# Antibody substitutions against an Hpt domain-containing protein

The target is an Hpt domain-containing protein from Ignavibacteria.

Target sequence: MRNNLNSAEFKYIRLDYLDELTGGDEEIMEEMLKLFLENTPVSLKNLGELCTQKNYEELKKAAHKFKPTLSYVGILELEGVVPEIEKLAGEADPEGKIPELLKELAFYCEKGVQEISSYFNKKQE

Starting antibody Fv, with heavy (H:) and light (L:) chains each numbered sequentially: VH: EVQLVESGGGLVKPGGSLKLSCAASGFQFSRNWMSWVRQSPEKRLEWVATIKNDGSEKYYPDSVKGRFTISRDNAKNTLYLQMSSLRSDDTAIYYCTRYVEILGGISYWGQGTILTVSS VL: DIVVTQSPKFMSTSAGDRVSITCKARQDLDEGFNWYQQKPGQSPKLLIYRATSRYTGVPDRFTGSGSGTDFTLTISSVQSEDVADYFCQQALSLPSTFGAGTKLELK

The predicted pose of the binder on its target:
Amino acid sequence: MRNNLNSAEFKYIRLDYLDELTGGDEEIMEEMLKLFLENTPVSLKNLGELCTQKNYEELKKAAHKFKPTLSYVGILELEGVVPEIEKLAGEADPEGKIPELLKELAFYCEKGVQEISSYFNKKQE
Amino acid sequence: EVQLVESGGGLVKPGGSLKLSCAASGFQFSRNWMSWVRQSPEKRLEWVATIKNDGSEKYYPDSVKGRFTISRDNAKNTLYLQMSSLRSDDTAIYYCTRYVEILGGISYWGQGTILTVSS
Amino acid sequence: DIVVTQSPKFMSTSAGDRVSITCKARQDLDEGFNWYQQKPGQSPKLLIYRATSRYTGVPDRFTGSGSGTDFTLTISSVQSEDVADYFCQQALSLPSTFGAGTKLELK
């Protein structure tokens, strides 16, 4: 029986940081989760396109802008991934490592999106 | 329901001191950062003090640093502003506010209490 | 302290008009930027956070835009209840700072 964030079962999403940053305000926490849902698919597509184009200047900027949103949802498997993409983009990815990191990023972000979407779908019931 | 109720405003002569209080209810006060924001007669808003939820960090602009002290009593759900060496340009409405880190801003404002510094 | 320059100071407009208020900073704030509305006789209220996100209960006619150094609040069709002072605020660092404010009136 689930009717709020405290009772939600998240496998990848961790709310500890978001709970701290909102002072426990569930309405604000839910607004931040909605922003994650709205922004993440667009950001992942944009990062992928910029990487394919080898547009490292814009890739670095896009990775920088994505960091705060990702940090709010606390996916441990992604710790350090976006900062590394940002760093490597600043170096023009000399060893070609960014595509693998983007694949890892997309995989876990999609898991987080699924969990948050399921939470909101159940809440509407 | 969030409520922030300020008290302690009044008329003070230059050089005087005054302590403002804010009674908080309807939210977990001890888990939330709090601020004092003032509005001058010219309607300018100025942040004058911010305090971390556990009281361990405090922030002041240069205009009040050394003269104002923010504090909190989490057992009583009360925020304070101790003001000293008051000047005429400290005349303002003083709002108790709830500061929310992720917003970098204020989610709730009290109704304010008026401080007038005049000879 | 981060200085934010807000313009215009005063705006007189007609109901149904589109209006814009701007704020500029000398340093990159990214999306760390908020807007507040203060109706006559009331305390300010949060209107827009993170440059573009409407706070709870804010009508769709209010739109925040911009990032970095230039930020705009747009009211797409001004209503009589929108008569207020509007303030921007840098949300990057403490102590935070406000713009000087914009007074919106109807003709």
């Amino acid at each position: 029986m689930r009717n709020n964030l405290n009772s939600a079962e998240f496998k990848y999403i961790r709310l500890d940081y978001l709970d701290e940053l909102t002072g426990g305000d569930e309405e604000i926490m839910e607004e931040m989760l909605k922003l994650f849902l709205e922004n993440t698919p667009v950001s992942l597509k944009n990062l992928g396109e910029l990487c394919t184009q080898k547009n490292y200047e814009e890739l670095k900027k896009a990775a920088h802008k994505f960091k705060p949103t990702l940090s709010y949802v606390g996916i441990l498997e992604l710790e350090g991934v976006v900062p590394e993409i940002e760093k490597l983009a600043g170096e023009a990815d000399p060893e070609g490592k960014i595509p693998e990191l983007l694949k890892e990023l997309a995989f876990y972000c999609e898991k987080g999106v699924q969990e948050i979407s399921s939470y909101f779908n159940k809440k509407q019931e | 329901e969030v409520q922030l109720v300020e008290s302690g405003g009044g008329l003070v002569k230059p050089g005087g001191s005054l302590k403002l209080s804010c009674a908080a209810s309807g939210f977990q006060f001890s888990r939330n950062w709090m601020s004092w924001v003032r509005q001058s007669p010219e309607k300018r808003l100025e942040w004058v003090a911010t305090i971390k939820n556990d009281g361990s960090e405090k922030y002041y602009p240069d205009s009040v640093k050394g003269r104002f002290t923010i504090s909190r009593d989490n057992a009583k759900n009360t925020l304070y502003l101790q003001m000293s060496s008051l000047r005429s340009d400290d005349t303002a409405i003083y709002y108790c506010t709830r500061y929310v880190e992720i917003l970098g801003g204020i989610s709730y404002w009290g109704q304010g209490t008026i401080l007038t510094v005049s000879s | 302290d981060i200085v934010v320059t807000q313009s215009p100071k005063f705006m007189s407009t007609s109901a149904g008009d589109r209006v814009s208020i701007t704020c500029k900073a000398r340093q990159d704030l990214d999306e760390g930027f908020n807007w507040y509305q203060q109706k006559p006789g009331q305390s300010p209220k949060l209107l827009i956070y993170r440059a573009t996100s409407r706070y709870t209960g804010v009508p769709d006619r209010f739109t925040g835009s911009g990032s970095g150094t230039d930020f705009t609040l747009t009211i797409s069709s001004v209503q009589s209840e929108d008569v207020a002072d509007y303030f921007c605020q840098q949300a990057l660092s403490l102590p935070s700072t406000f713009g000087a404010g914009t007074k919106l009136e109807l003709k």

Every structure and effect described here is computed by a predictive model, and none is measured.

## Round 1: L:R50I

L:R50, in CDR-L2, only grazes L35 and Y72 of the target, whose residues carry no prefix throughout. With isoleucine in its place, computed binding is essentially unchanged, and the starting design remains the parent sequence.

The isoleucine brushes M32 and L35. Elsewhere, H:R31 gains a hydrogen bond to the D19 backbone, L:E31 a salt bridge with K65, and L:Y55 a hydrogen bond to E27, all without net benefit. Position L:50 probably contributes little in this design.

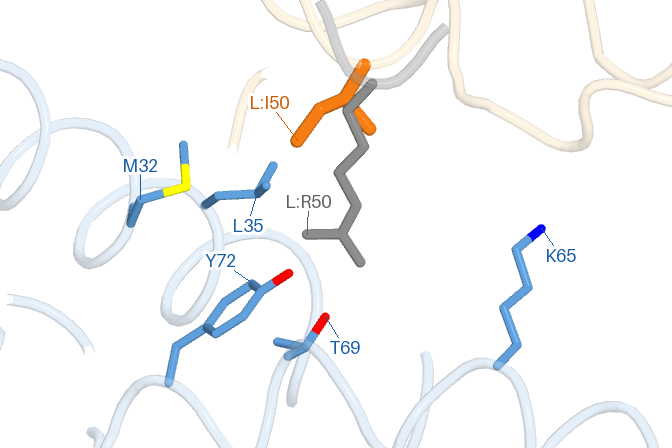
L:R50I near M32, L35, K65 and Y72, with the old side chain in gray, the new one in orange and target residues in blue. Here and below, any dashes link polar atoms that lie close in one sampled model; the discussion ignores those that don't recur across predictions.

## Round 2: H:L103I

H:L103, in CDR-H3, rests against I28 on a target helix. Changing it to isoleucine makes predicted binding weaker, so the parent sequence stays.

The new residue still meets I28, but its neighbors shift. L:Y49 trades M32 for I28, L:R50 reaches M32, L:S53 hydrogen bonds to E31, and H:R31 loses its packing against G23. Isoleucine branches closer to the backbone than leucine does, so shape is a likelier cause than hydrophobicity.

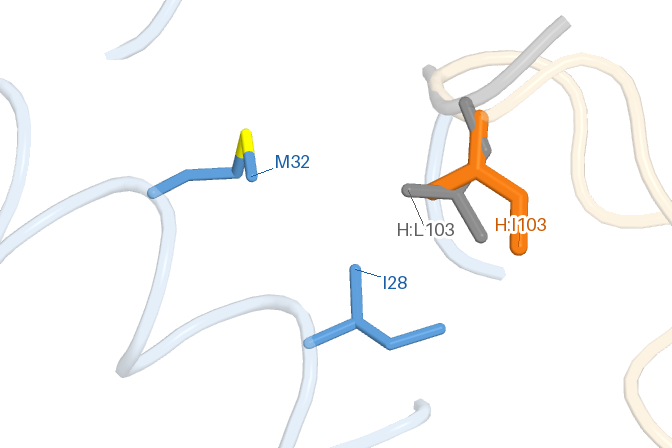
H:L103I beside target residues I28 and M32.

## Round 3: H:N32G, H:V100L and L:D30S

H:N32, in CDR-H1, lies against the target's loop residue G23 and hydrogen bonds to its backbone. H:V100, in CDR-H3, touches T22 and I28, while L:D30, in CDR-L1, forms a salt bridge with K65. The triple variant scores far below the parent sequence and is discarded.

The model cannot place this antibody reliably, so its contacts are unknown. Glycine removes a hydrogen-bonding side chain, serine removes a charge, and leucine adds bulk. Any of these could be responsible.

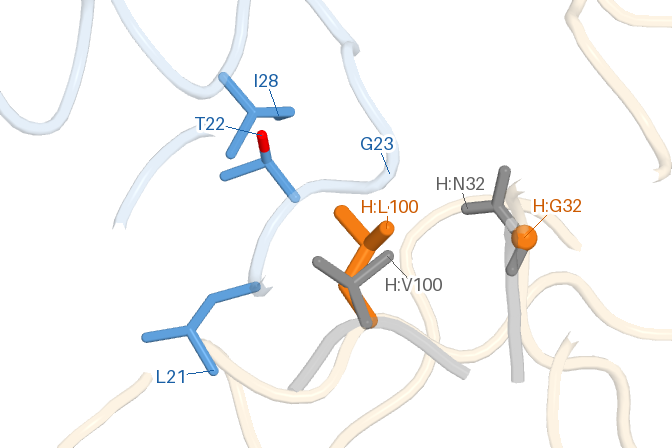
H:V100L and H:N32G with target residues L21, T22, G23 and I28.

## Round 4: L:Y49I

The framework residue L:Y49 lies against M32 and L35. Isoleucine here is expected neither to help nor to hurt, and the tyrosine is retained.

The smaller side chain makes only glancing contact with L35, while L:Y55 now settles against I28. That contact may offset the loss, or the tyrosine's packing may have been worth little.

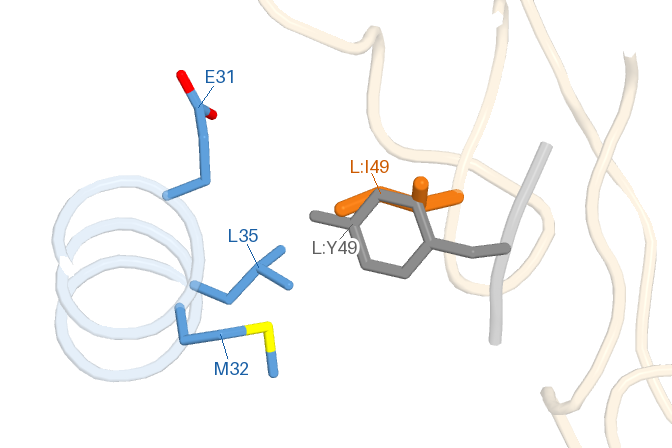
L:Y49I facing target residues E31, M32 and L35.

## Round 5: H:R98F, H:I102T and L:Y55W

In CDR-H3, H:R98 forms a salt bridge with D25 in the target's loop. H:I102 makes a backbone-to-backbone hydrogen bond with L21 and nestles among L21, M32 and Y72. L:Y55, in CDR-L2, just reaches I28. Computed binding goes down sharply with the three substitutions, and none is kept.

No dependable binding geometry emerges. Phenylalanine cannot pair with D25, and threonine brings a hydroxyl into largely nonpolar surroundings. Both are plausible costs, but they cannot be separated from each other or from the effect of the bulkier tryptophan.

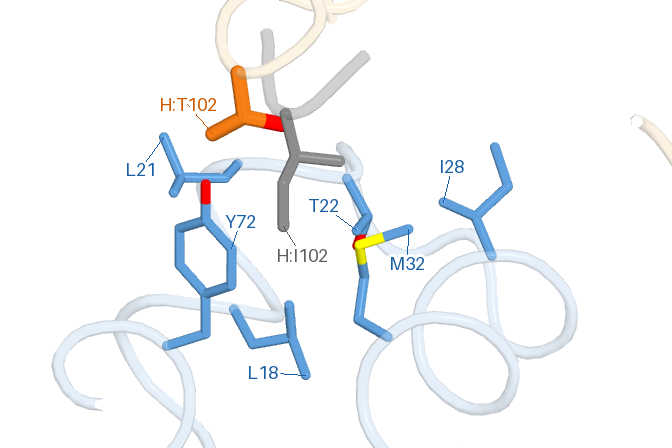
H:I102T, laid onto the earlier design's pose, among L18, L21, T22, I28, M32 and Y72.

## Round 6: H:I102F

This time H:I102 changes alone, exchanging the side chain that sits among L21, M32 and Y72 for an aromatic ring. Predicted binding is much weaker, and the parent sequence stands.

The model no longer settles on a position for the antibody. Since phenylalanine is also hydrophobic, size and shape are the likely problem. A ring that does not fit could push the loop away and break the backbone hydrogen bond to L21 as well.

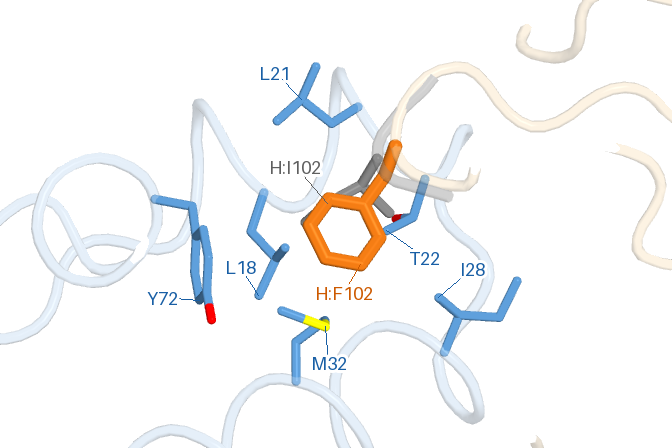
H:I102F surrounded by L18, L21, T22, I28, M32 and Y72.

## Round 7: L:S53M

L:S53, in CDR-L2, is in marginal contact with L35. The methionine variant scores about level with the parent sequence and is not adopted.

Methionine does make fuller contact with L35, as a long nonpolar side chain can. The gain may be too small to offset the cost of holding a flexible side chain still. An added contact need not improve a prediction.

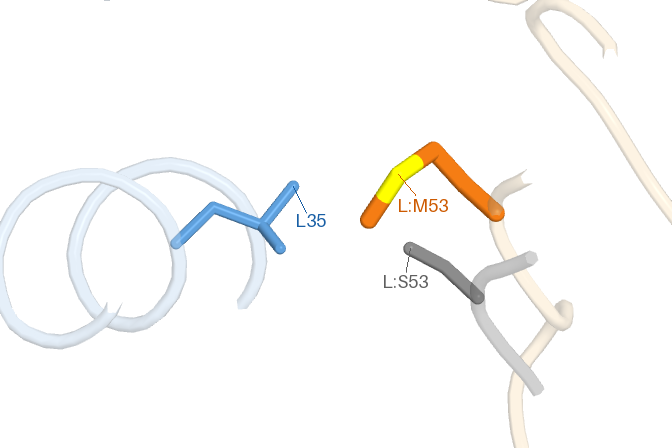
L:S53M next to target residue L35.

## Round 8: H:R31H, H:I102L and L:D30Q

H:R31, in CDR-H1, forms a salt bridge with D19 and leans on G23. H:I102 holds L21, M32 and Y72, and L:D30 pairs with K65. Together, these substitutions are expected to hurt binding severely, so they are dropped.

The predicted complex is too uncertain to yield contacts. Histidine is usually uncharged and glutamine is neutral, so two salt bridges are probably lost, while leucine changes the branching at H:102. The result does not single out a cause.

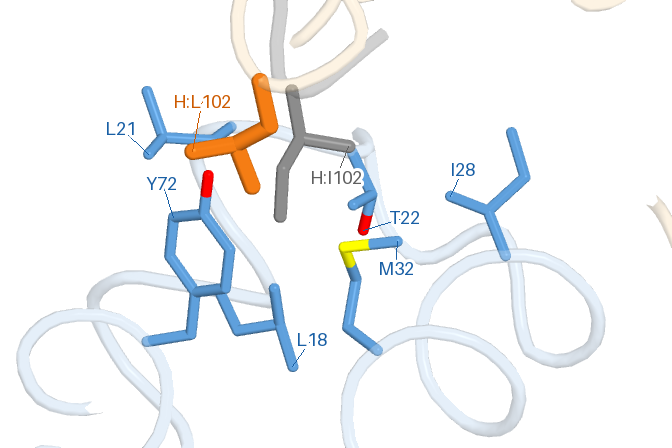
H:I102L with target residues L18, L21, T22, I28, M32 and Y72.

## Round 9: H:R31Q

Here only H:R31, the partner of D19 and G23, is replaced. Computed binding holds steady with glutamine, and the parent sequence keeps its arginine.

Glutamine hydrogen bonds to D19 and preserves the contact with G23. A neutral hydrogen-bond donor evidently can stand in for the salt bridge. This suggests that losing the positive charge at H:31 does not, on its own, explain round 8.

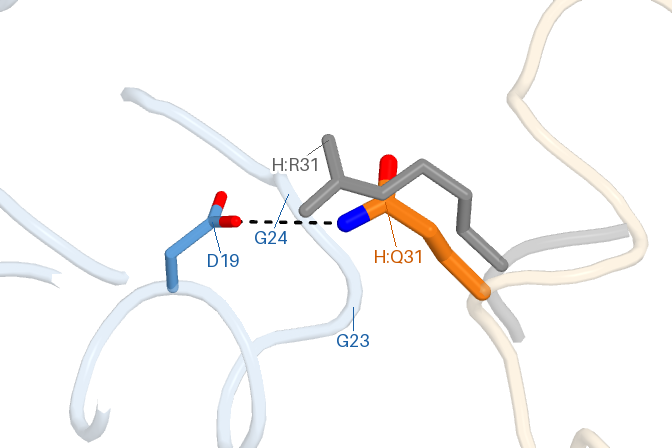
H:R31Q near target residues D19, G23 and G24.

## Round 10: H:L103Y

H:L103, which touches I28, now becomes tyrosine. This variant scores above the parent sequence and takes its place.

The tyrosine contacts both I28 and M32. In addition, H:I102 gains packing against T22, and L:D30 forms a hydrogen bond with H64 of the target. The broad ring probably covers more of the nonpolar helix surface than leucine does. That fits round 2, where isoleucine changed the shape without extending the reach.

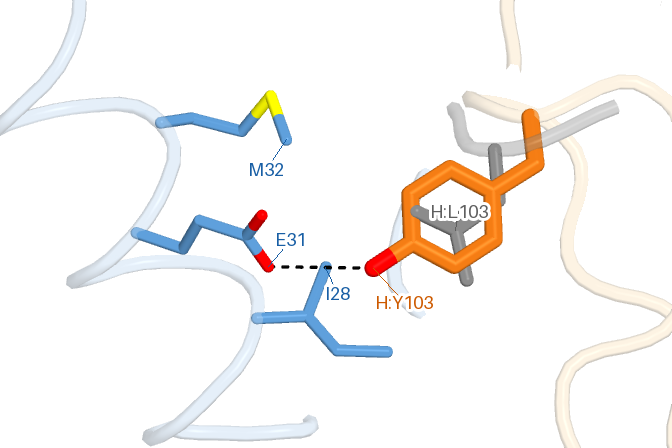
H:L103Y alongside target residues I28, E31 and M32.

## Round 11: H:R31G, H:R98F and L:T56I

H:R31 and H:R98 form salt bridges with D19 and D25, on either side of the target's G23. L:T56, in CDR-L2, skims E31. With all three replaced, computed binding goes down steeply, and the round 10 design remains the parent sequence.

The antibody's placement is again unresolved. Glycine, unlike glutamine, offers D19 no side-chain hydrogen bond, and phenylalanine cannot replace the charge pairing with D25. H:R98F has now appeared in two heavy predicted losses, which makes it a suspect, although it has not been tested alone.

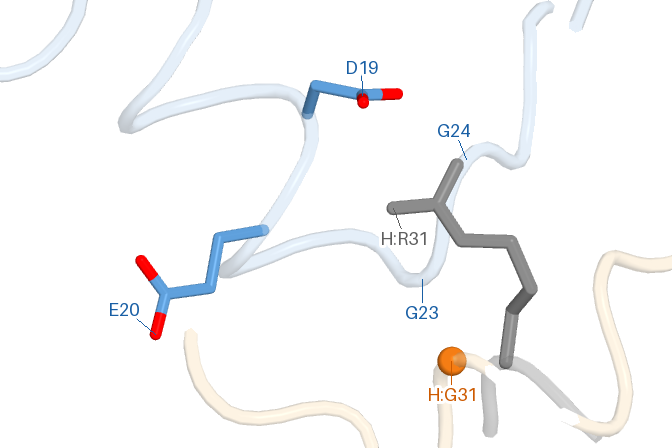
H:R31G with target residues D19, E20, G23 and G24.

## Round 12: H:E101L

H:E101, in CDR-H3, lies against L21 and shares a backbone-to-backbone hydrogen bond with it. Its negative charge also sits close to that of E20. Predicted binding is stronger with leucine, and the substitution joins H:L103Y in the parent sequence.

Leucine keeps both interactions with L21. The likely benefit is relief of the repulsion from E20, along with a nonpolar side chain better matched to L21. Removing an unfavorable interaction can count even when no new contact appears.

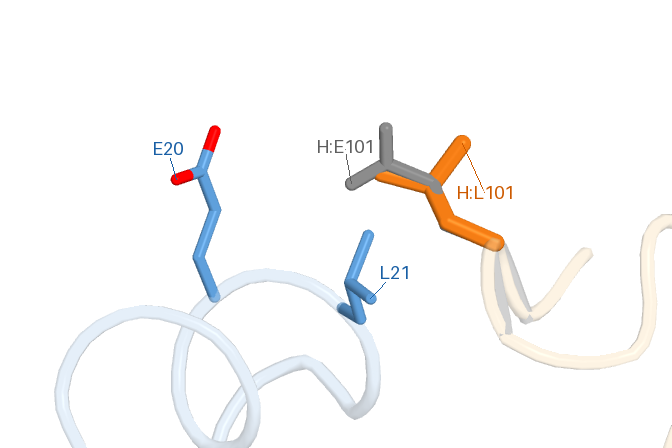
H:E101L beside target residues E20 and L21.

## Round 13: H:N32E

H:N32 hydrogen bonds to the backbone of G23. Putting glutamate there is expected to hurt greatly, and the parent sequence is left as it is.

The model finds no convincing arrangement of the complex. Asparagine can donate a hydrogen bond to a backbone carbonyl, whereas charged glutamate cannot. Glutamate is also longer and brings negative charge toward an acidic stretch of the target. Loss of this hydrogen bond could also have contributed in round 3, where the position held glycine.

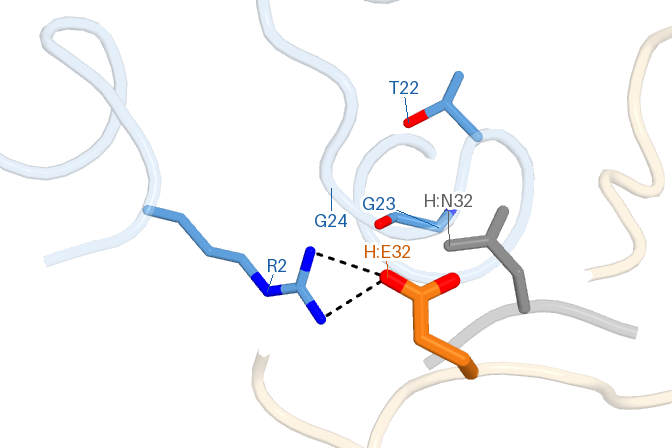
H:N32E near target residues T22, G23 and G24.

## Round 14: H:I102V, L:G32Y and L:T52D

H:I102 now touches L21, T22, M32 and Y72, and retains its backbone hydrogen bond with L21. Neither L:G32 in CDR-L1 nor L:T52 in CDR-L2 has a consistent target contact. Computed binding goes up with the three substitutions, and all are carried forward.

Valine, smaller than isoleucine but likewise branched near the backbone, preserves all of those contacts. L:D52 forms a salt bridge with K65, and L:R50 gains contact with P68, while L:Y32 still makes no steady contact. The salt bridge is an appealing explanation, but no variant isolates any of the three changes.

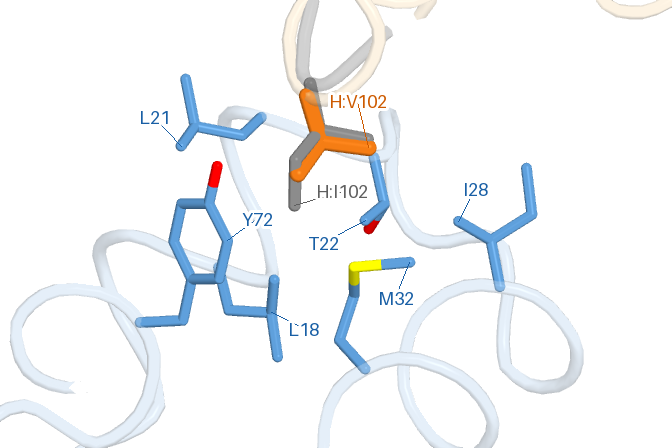
H:I102V among L18, L21, T22, I28, M32 and Y72.

## What the predictions favor

The round 14 design is the best overall. It carries H:E101L, H:I102V, H:L103Y, L:G32Y and L:T52D, scores far above the starting antibody, and has a confidently modelled interface.

Final sequence: VH: EVQLVESGGGLVKPGGSLKLSCAASGFQFSRNWMSWVRQSPEKRLEWVATIKNDGSEKYYPDSVKGRFTISRDNAKNTLYLQMSSLRSDDTAIYYCTRYVLVYGGISYWGQGTILTVSS VL: DIVVTQSPKFMSTSAGDRVSITCKARQDLDEYFNWYQQKPGQSPKLLIYRADSRYTGVPDRFTGSGSGTDFTLTISSVQSEDVADYFCQQALSLPSTFGAGTKLELK

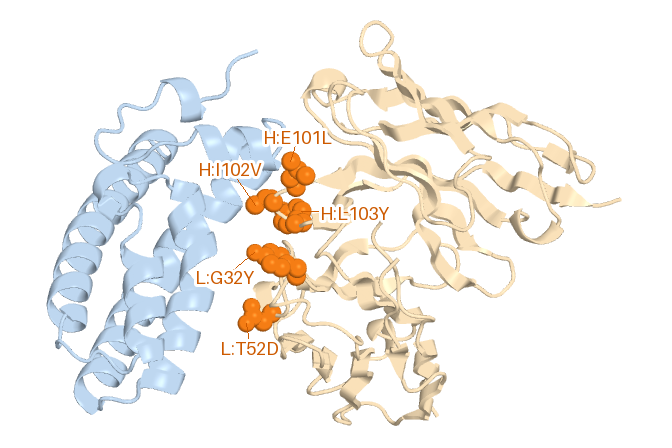
The final complex, with the target in pale blue, the antibody in pale orange and side chains that differ from the start as orange spheres.

The predictions favor a CDR-H3 that hydrogen bonds to L21 through the backbone of H:101 and H:102 and covers the nearby nonpolar surface. H:101 does better with leucine than with an acid close to E20. H:102 suits compact, beta-branched valine or isoleucine against L21, T22, M32 and Y72. H:103 prefers tyrosine spanning I28 and M32, with H:V100 also meeting I28.

Around the target's loop, the favored partners are hydrogen-bond donors and positive charges: arginine or glutamine at H:31 for D19, asparagine at H:32 for the G23 backbone, and arginine at H:98 for D25, though the evidence for the last comes only from combined substitutions. On the light chain, the best design sets aspartates at L:30 and L:52 against H64 and K65, with L:R50 contacting P68 and hydrogen bonding to Y72. Single substitutions at L:49, L:50 and L:53 of the starting design make little predicted difference.

The clearest things to avoid, according to the predictions, are phenylalanine at H:102, glutamate at H:32 or H:101, and isoleucine at H:103.